Side-chain changes in a nanobody against a dinitrogenase iron-molybdenum cofactor biosynthesis domain-containing protein

The nanobody covered a patch of helices and adjoining loop on its target, a bacterial dinitrogenase iron-molybdenum cofactor biosynthesis domain-containing protein. This surface combined aromatic side chains with polar and charged ones. All structures and binding changes described here were predicted by computation, and none was observed in an experiment.

Target sequence: MRFAVPITDGKVSTHFGHCSHFALFDVDEATKAIVGREVIPSPGHQPGFLPAWLAEEGVSVVIASGMGSRARAIFNENHIEVVIGALGDDPEKVVLDYMKGELTTGDNICDH

Starting nanobody: EVQLVESGGGLVQPGGSLRLSCAASGRTDSILLMGWFRQAPGKGRELVASIEAADGDTYYPDSVEGRFTISRDNAKRMVYLQMNSLRAEDTAVYYCAALATTDSGPQKIYWGQGTQVTVSS

Modelled complex:
């Protein structure tokens, strides 16, 4: 399964619409381990093209600190799960925490 | 299937203008969105203009806003990109793109072959 995390300067972007790149992670679902990593430039944030672009890259989950409701709906139409309100700035750790069921999400709450 | 063919690229001096054309054929009634992307050497492909098929709404990123204009001619199945006030940083291969429905699968992006635009003094 492949994850995308919007990043700026190598860290999780605070705003989905302003990220410069996506960090892509291939994860083995049985082991919960990252087996591949790639960073790609964002093609731009047009709400029709971007979800289709990421779907063609094989992305099935997007984890972000925030995303607008229109963009979220279009991702869901392309069968991409969206995880909103992720806390932390390390994209790899965010993915690993999600796989373990340990990812804390919320706009203004930090649980551990 | 959608096929896209670009034309109109070339060499131009800074401050100049070019008009790119994209001819669409095939299942053009399935197209939801047309756009132009560009790719400079060593860079990722980036969107520079889009136009929605249903209502003609346009989008431009800040880098080209006010300089580039996308338009369409539905009767001729053409999409155009007017590029004015060109700068060296606009040098790239420009690709026409179409987002279209498929029969029962997810939406798909179709690409043209690309046309080179070079802005050089």
């Amino acid at each position: 399964m492949r994850f995308a995390v919007p990043i700026t300067d190598g860290k999780v972007s605070t705003h989905f619409g302003h990220c410069s790149h996506f960090a892509l992670f291939d994860v083995d679902e049985a082991t919960k381990a990252i087996v591949g990593r790639e960073v790609i430039p964002s093609p731009g944030h047009q709400p029709g093209f971007l979800p289709a672009w990421l779907a063609e890259e094989g992305v099935s989950v997007v984890i972000a600190s925030g995303m607008g409701s229109r963009a979220r709906a279009i991702f869901n139409e392309n069968h991409i799960e969206v995880v909103i309100g992720a806390l932390g700035d390390d994209p790899e750790k965010v993915v690993l925490d999600y796989m373990k069921g340990e990812l804390t999400t919320g706009d203004n709450i930090c649980d551990h | 299937e959608v096929q896209l063919v670009e034309s109109g690229g070339g060499l131009v001096q800074p401050g100049g203008s070019l008009r790119l054309s994209c001819a669409a054929s095939g299942r053009t009634d399935s197209i939801l969105l047309m756009g132009w992307f560009r790719q400079a050497p060593g860079k990722g492909r980036e969107l520079v203009a889009s136009i929605e098929a249903a209502d003609g709404d346009t989008y431009y990123p800040d880098s080209v806003e006010g300089r580039f204009t996308i338009s369409r001619d539905n009767a001729k199945r053409m999409v155009y990109l007017q590029m004015n006030s060109l700068r060296a940083e606009d040098t790239a291969v420009y690709y026409c793109a179409a987002l279209a429905t498929t029969d029962s699968g997810p939406q798909k992006i179709y690409w043209g072959q690309g046309t080179q635009v070079t802005v050089s003094s």

Residues are numbered sequentially along each chain, not by an antibody scheme. In the starting model, target F49 lay against binder L33 in CDR1, S50 in CDR2, A97, L99 and I109 in CDR3, and framework residues F37 and L47. Binder L47 also formed a main-chain hydrogen bond with target P43, binder E52 made a salt bridge with target R70, and binder W111 rested against target W53. Each trial was built on and compared with the best design so far, called the reference, and its changes were carried forward only if it ranked better.

Trial 1. M34F in CDR1 and I109V in CDR3 together gave a large predicted loss. In the reference, M34 only grazed target F49, whereas I109 lay against target F49, A52, W53 and E56 and hydrogen-bonded to E56 through its backbone. The variant could not be placed reliably on the target. Valine may have covered too little of this helix, or phenylalanine may have disturbed the nanobody core, but the two effects were not separated.

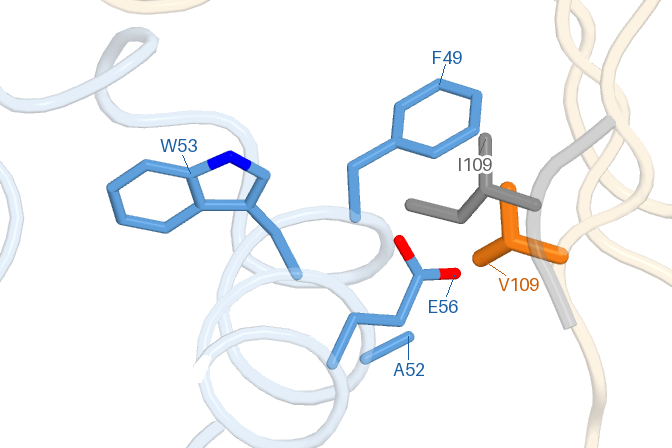
Binder change I109V beside target F49, A52, W53 and E56, with the old side chain in gray, the new one in orange and target residues in blue. Here and below, any dashes link polar atoms that lie close in one sampled model; the text goes by what most predictions agree on, which may be fewer bonds.

Trial 2. With L99N and I109N, both in CDR3, predicted affinity decreased. Position 99 kept its contact with target F49 but lost G48. N109 hydrogen-bonded to the backbone of target F49 and still met F49 and A52, but no longer reached W53 or E56. Elsewhere, binder F37 gained a contact with target P43. The new interactions apparently did not repay the loss of two hydrophobic side chains from a largely nonpolar surface.

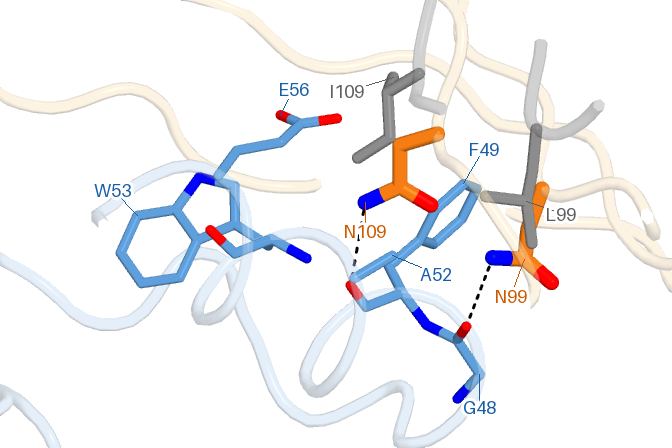
Binder changes L99N and I109N with target G48, F49, A52, W53 and E56.

Trial 3. A98S in CDR3 left the ranking about the same and was not kept. Alanine and serine each made only marginal contact with target F49, so the added hydroxyl seemed neither to find a partner nor to get in the way.

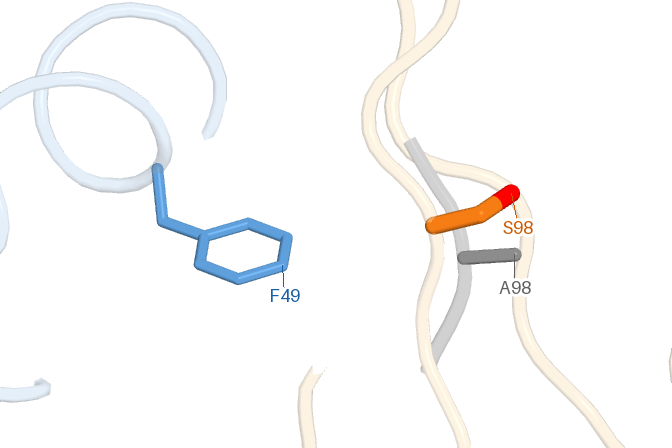
Binder change A98S near target F49.

Trial 4. The CDR3 pair L99Y and K108Y ranked far worse. L99 had rested on target G48 and F49, while K108 had only brushed target E56. No dependable binding arrangement emerged for the variant. A bulky ring at the closely engaged position 99 was a plausible cause, although this trial alone could not assign the loss.

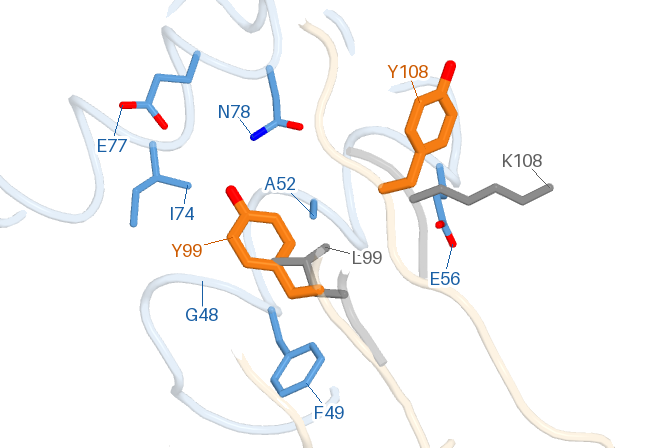
Binder changes L99Y and K108Y with target G48, F49, A52, E56, I74, E77 and N78.

Trial 5. L33I and G35S, both in CDR1, came out far behind in the prediction. L33 had contacted target Q46, G48 and F49, and G35 had been just within reach of F49. The variant's position on the target was uncertain. Branching nearer the backbone at 33, or a side chain where glycine had none, may have altered the space available to the F49 ring.

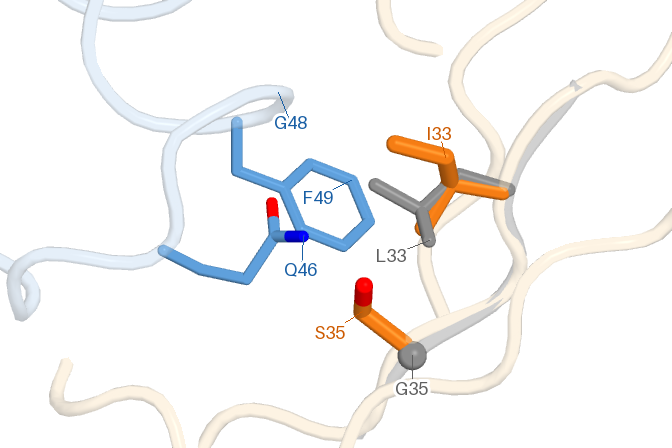
Binder changes L33I and G35S, with the variant laid onto the reference pose, beside target Q46, G48 and F49.

Trial 6. S50Q in CDR2 sharply decreased predicted affinity. The serine had sat against target F49, and with glutamine the model found no convincing complex. This single change suggested that the site had little room for a longer side chain, even a polar one.

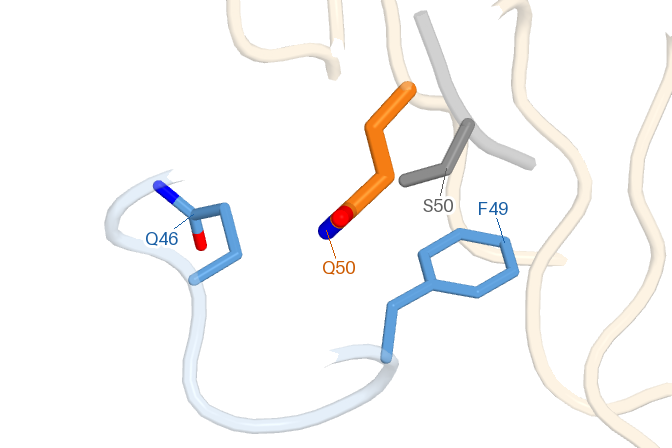
Binder change S50Q with target Q46 and F49.

Trial 7. L33D in CDR1 and Y59L in CDR2 produced a predicted gain, and both entered the reference. D33 gave up leucine's contact with target G48 but stayed against F49, hydrogen-bonded to Q46 and formed a salt bridge with R70. L59 lost tyrosine's contact with target Q46 and only skimmed H45. Binder S50 gained a contact with target Q46, while binder L47 lost its contact with F49. A short carboxylate suits a site between an amide and an arginine, making D33 the likelier source of the gain, but neither change was tested alone.

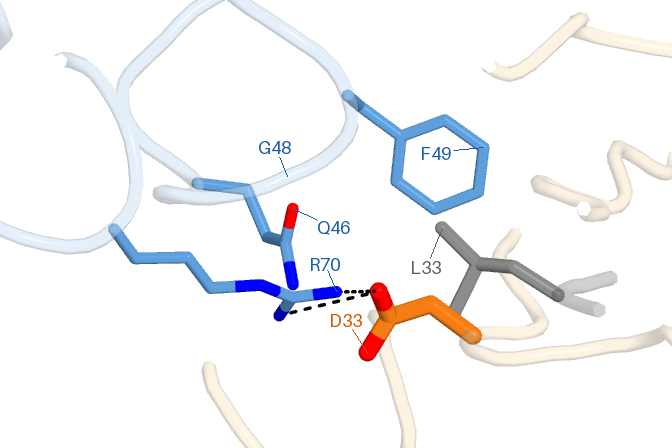
Binder change L33D with target Q46, G48, F49 and R70.

Trial 8. Combining D33W in CDR1 with L99Q in CDR3 led to a large predicted loss. The changes removed the carboxylate that had engaged target Q46 and R70, along with the leucine that had covered target G48 and F49. The resulting complex was too uncertain to interpret. Lost charge pairing, the bulk of tryptophan and added polarity at 99 could each have contributed.

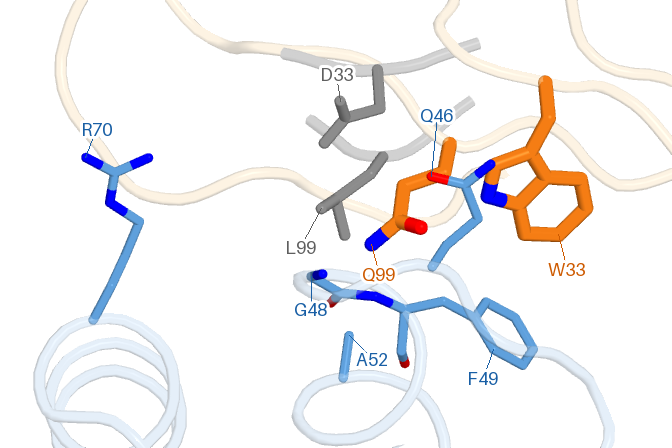
Binder changes D33W and L99Q with target Q46, G48, F49, A52 and R70.

Trial 9. L99Y on its own ranked far worse. The tyrosine retained leucine's contacts with target G48 and F49 and added A52 and I74, so the contacts did not explain the loss. A rigid ring with a polar tip may have fitted this site less well than leucine, despite touching more of the target.

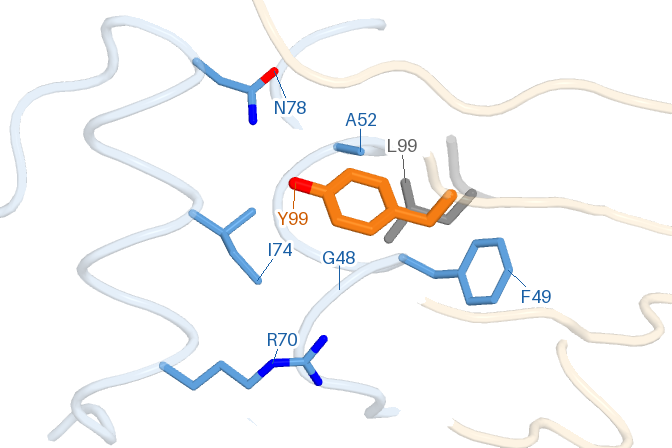
Binder change L99Y with target G48, F49, A52, R70, I74 and N78.

Trial 10. Predicted affinity fell steeply with I109T in CDR3. Isoleucine had spanned target F49, A52 and W53 and made a backbone hydrogen bond to E56, whereas threonine kept only the F49 contact. Threonine is branched like isoleucine but shorter and more polar. Together with the earlier variants carrying valine or asparagine here, the result suggested that this helix face needed a full-sized hydrophobic partner.

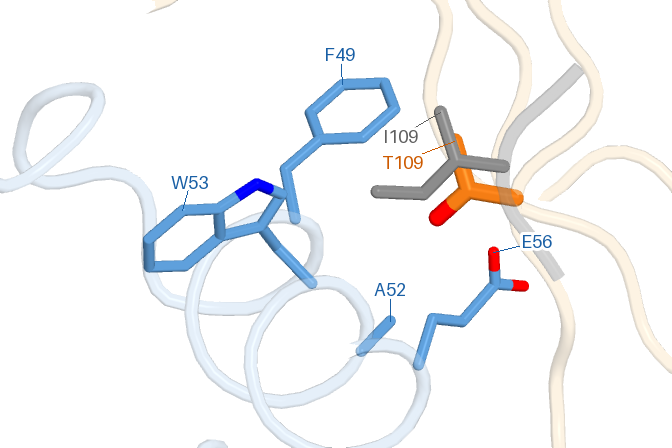
Binder change I109T with target F49, A52, W53 and E56.

Trial 11. S50Y in CDR2 with A98K in CDR3 finished far behind the reference in the prediction. S50 had been in contact with target Q46, and A98 had lain at the fringe of target F49. The variant had no well-defined placement. Both changes put large side chains where small ones had been, so crowding at either site was a reasonable inference.

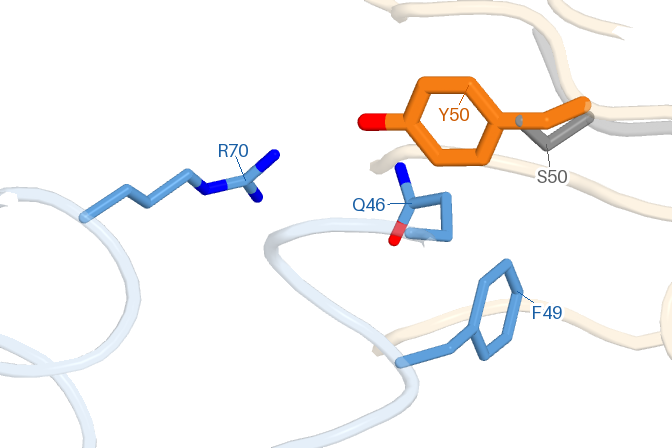
Binder change S50Y, with the variant laid onto the reference pose, beside target Q46, F49 and R70.

Trial 12. L32S in CDR1 made essentially no difference to predicted affinity, and leucine was retained. Its faint contact with target R70 disappeared, and serine found no consistent partner on the target. A hydrogen bond between binder Q107 and target E77 was also lost. The leucine side chain therefore appeared dispensable.

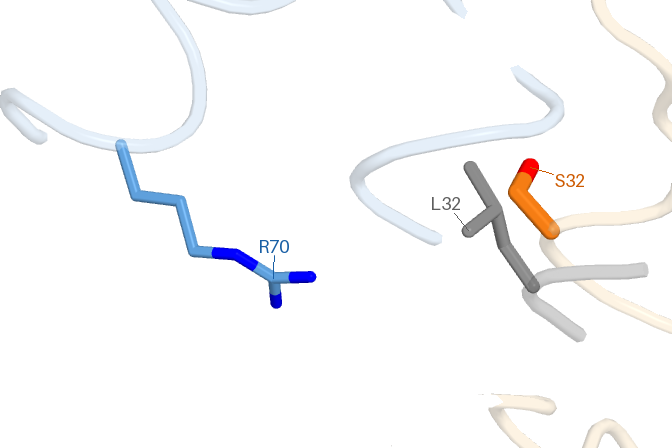
Binder change L32S near target R70.

Trial 13. S50L in CDR2 ranked far worse. Serine had fitted against target Q46, but the leucine variant could not be modelled on the target with confidence. Variants with an amide, an aromatic and an aliphatic side chain at 50 had now all fared badly, the aromatic one alongside a second change. Size seemed a likelier common cause than polarity.

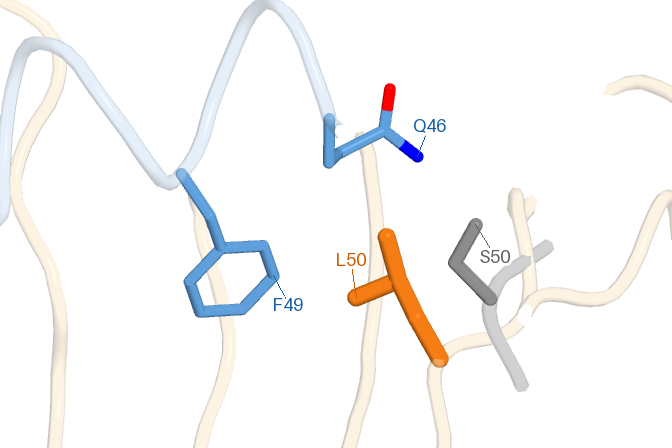
Binder change S50L with target Q46 and F49.

Trial 14. A predicted loss followed L59P in CDR2. Leucine had made only glancing contact with target H45, and proline made no lasting contact. So small a difference hardly accounted for the result. Proline restricts the backbone and lacks an amide hydrogen, so it may have distorted the strand that supports CDR2.

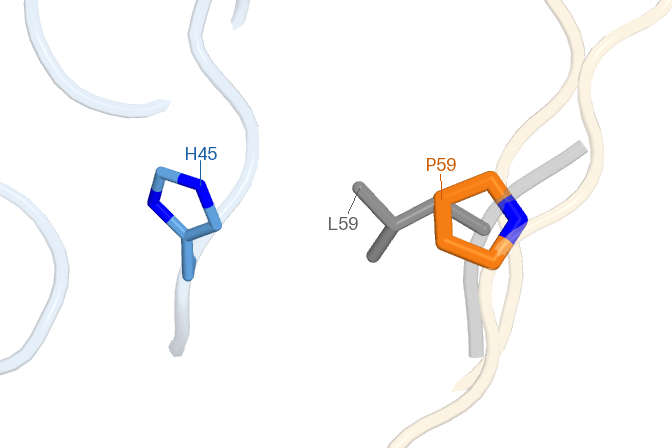
Binder change L59P near target H45.

Trial 15. G35L in CDR1 greatly decreased predicted affinity. Where glycine had scarcely met target F49, leucine pressed against both F49 and Q46, and binder W111 also came into contact with F49. However, binder D33, A97 and L99 all lost their contacts with that ring. The leucine probably occupied space that F49 needed, displacing it from its former neighbours.

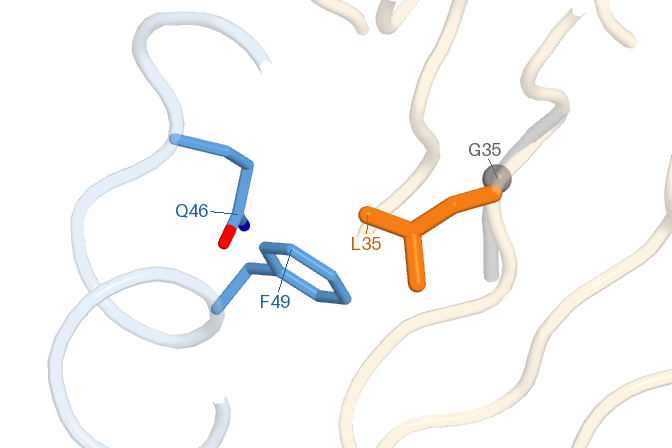
Binder change G35L with target Q46 and F49.

Trial 16. D33K in CDR1 and A97N in CDR3 together ranked far worse. D33 had engaged target Q46, F49 and R70, and A97 had lain against F49. No trustworthy arrangement was obtained for the variant. Lysine would have brought a positive charge near target R70, and asparagine a larger, polar group against the F49 ring, so either could have been responsible.

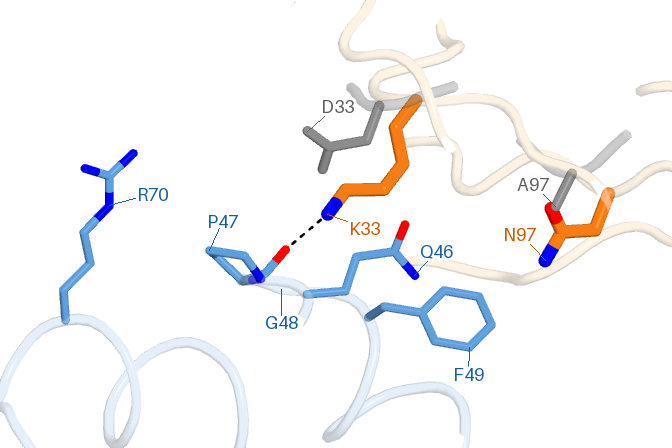
Binder changes D33K and A97N with target Q46, P47, G48, F49 and R70.

Trial 17. Q107Y in CDR3 came out ahead in the prediction and was carried forward. Glutamine had contacted target I74 and hydrogen-bonded to E77. Tyrosine gave up that hydrogen bond but lay against both I74 and E77, and a backbone hydrogen bond to target N78 appeared. The broad ring probably covered this helix better, pairing with the nonpolar I74 and the aliphatic part of E77.

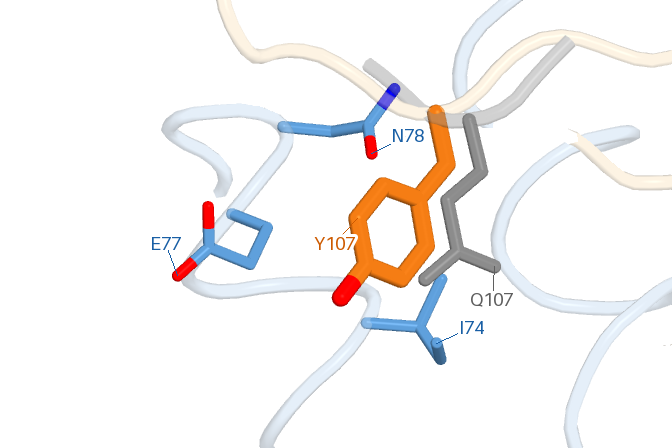
Binder change Q107Y with target I74, E77 and N78.

Trial 18. G35I in CDR1 brought a large predicted loss. Isoleucine contacted target F49 directly, and binder W111 and I109 gained contacts with target F49 and E56, respectively. As with leucine at this position, binder D33, A97 and L99 all lost touch with F49. The repeated pattern supported the inference that glycine was useful for the room it left.

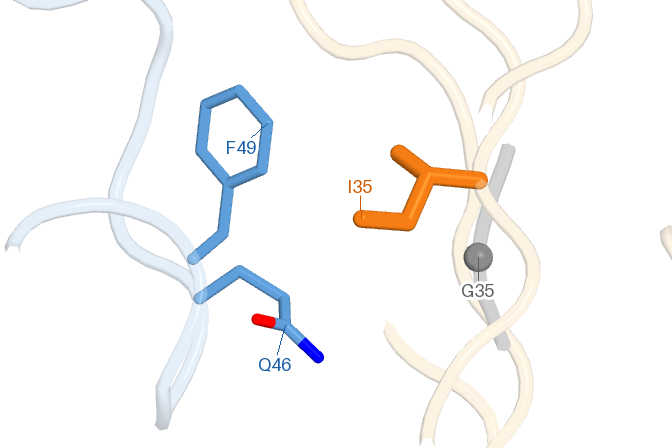
Binder change G35I with target Q46 and F49.

Trial 19. With L32A in CDR1, predicted affinity increased, and the change was kept. Alanine, like leucine, only grazed target R70, so the contacts offered no explanation. Smaller size alone was not a sufficient reason, because serine had been neutral here, although in an earlier reference. An effect on the shape of the loop was possible.

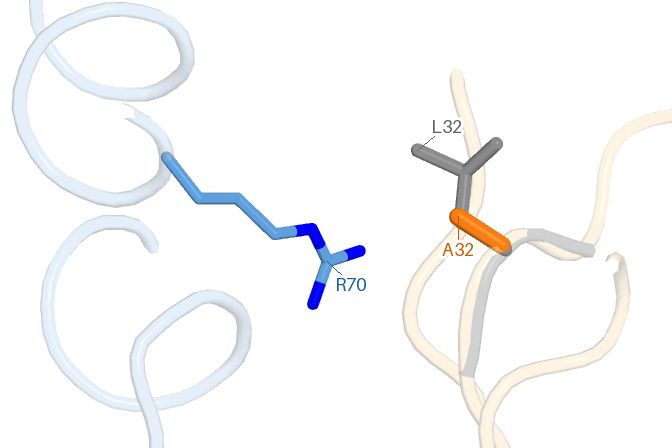
Binder change L32A near target R70.

The best design overall came from trial 19 and carried L32A, L33D, Y59L and Q107Y. It ranked far better than the starting nanobody, and its interface was predicted with confidence.

Final nanobody: EVQLVESGGGLVQPGGSLRLSCAASGRTDSIADMGWFRQAPGKGRELVASIEAADGDTLYPDSVEGRFTISRDNAKRMVYLQMNSLRAEDTAVYYCAALATTDSGPYKIYWGQGTQVTVSS

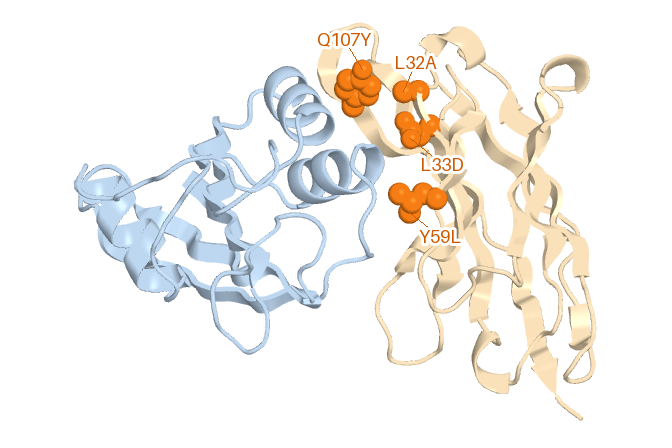
The whole final complex, with the target in pale blue, the binder in pale orange and the side chains that differ from the start as orange spheres.

The predictions favored a binder that enclosed target F49 without crowding it. Binder D33, F37, A97, L99 and I109 surrounded the ring in the final model, and G35 appeared to leave room for it. Aliphatic side chains were preferred at 99 and 109, with leucine covering target G48 and isoleucine extending across A52, W53 and E56. Position 50, next to target Q46, did best as a small serine.

Around this centre, the favored design met target R70 with acidic side chains at 33 and 52, the first also hydrogen-bonding to target Q46. It placed an aromatic ring at 107 against target I74 and E77, with binder P106 resting on N78. Backbone hydrogen bonds linked binder L47, Y107 and I109 to target P43, N78 and E56, respectively. Alanine was preferred at 32 for reasons that remained unclear.

The predictions argued against larger side chains at 35 or 50, tyrosine at 99, a shorter and more polar residue at 109, and proline at 59. Bulky or positive residues at 33 and polar ones at 97 or 99 also looked unfavorable, though only in paired changes. Additional contacts near target F49 were no guarantee of better predicted binding, and the models favored preserving the fit around that ring while matching the chemistry at its edges.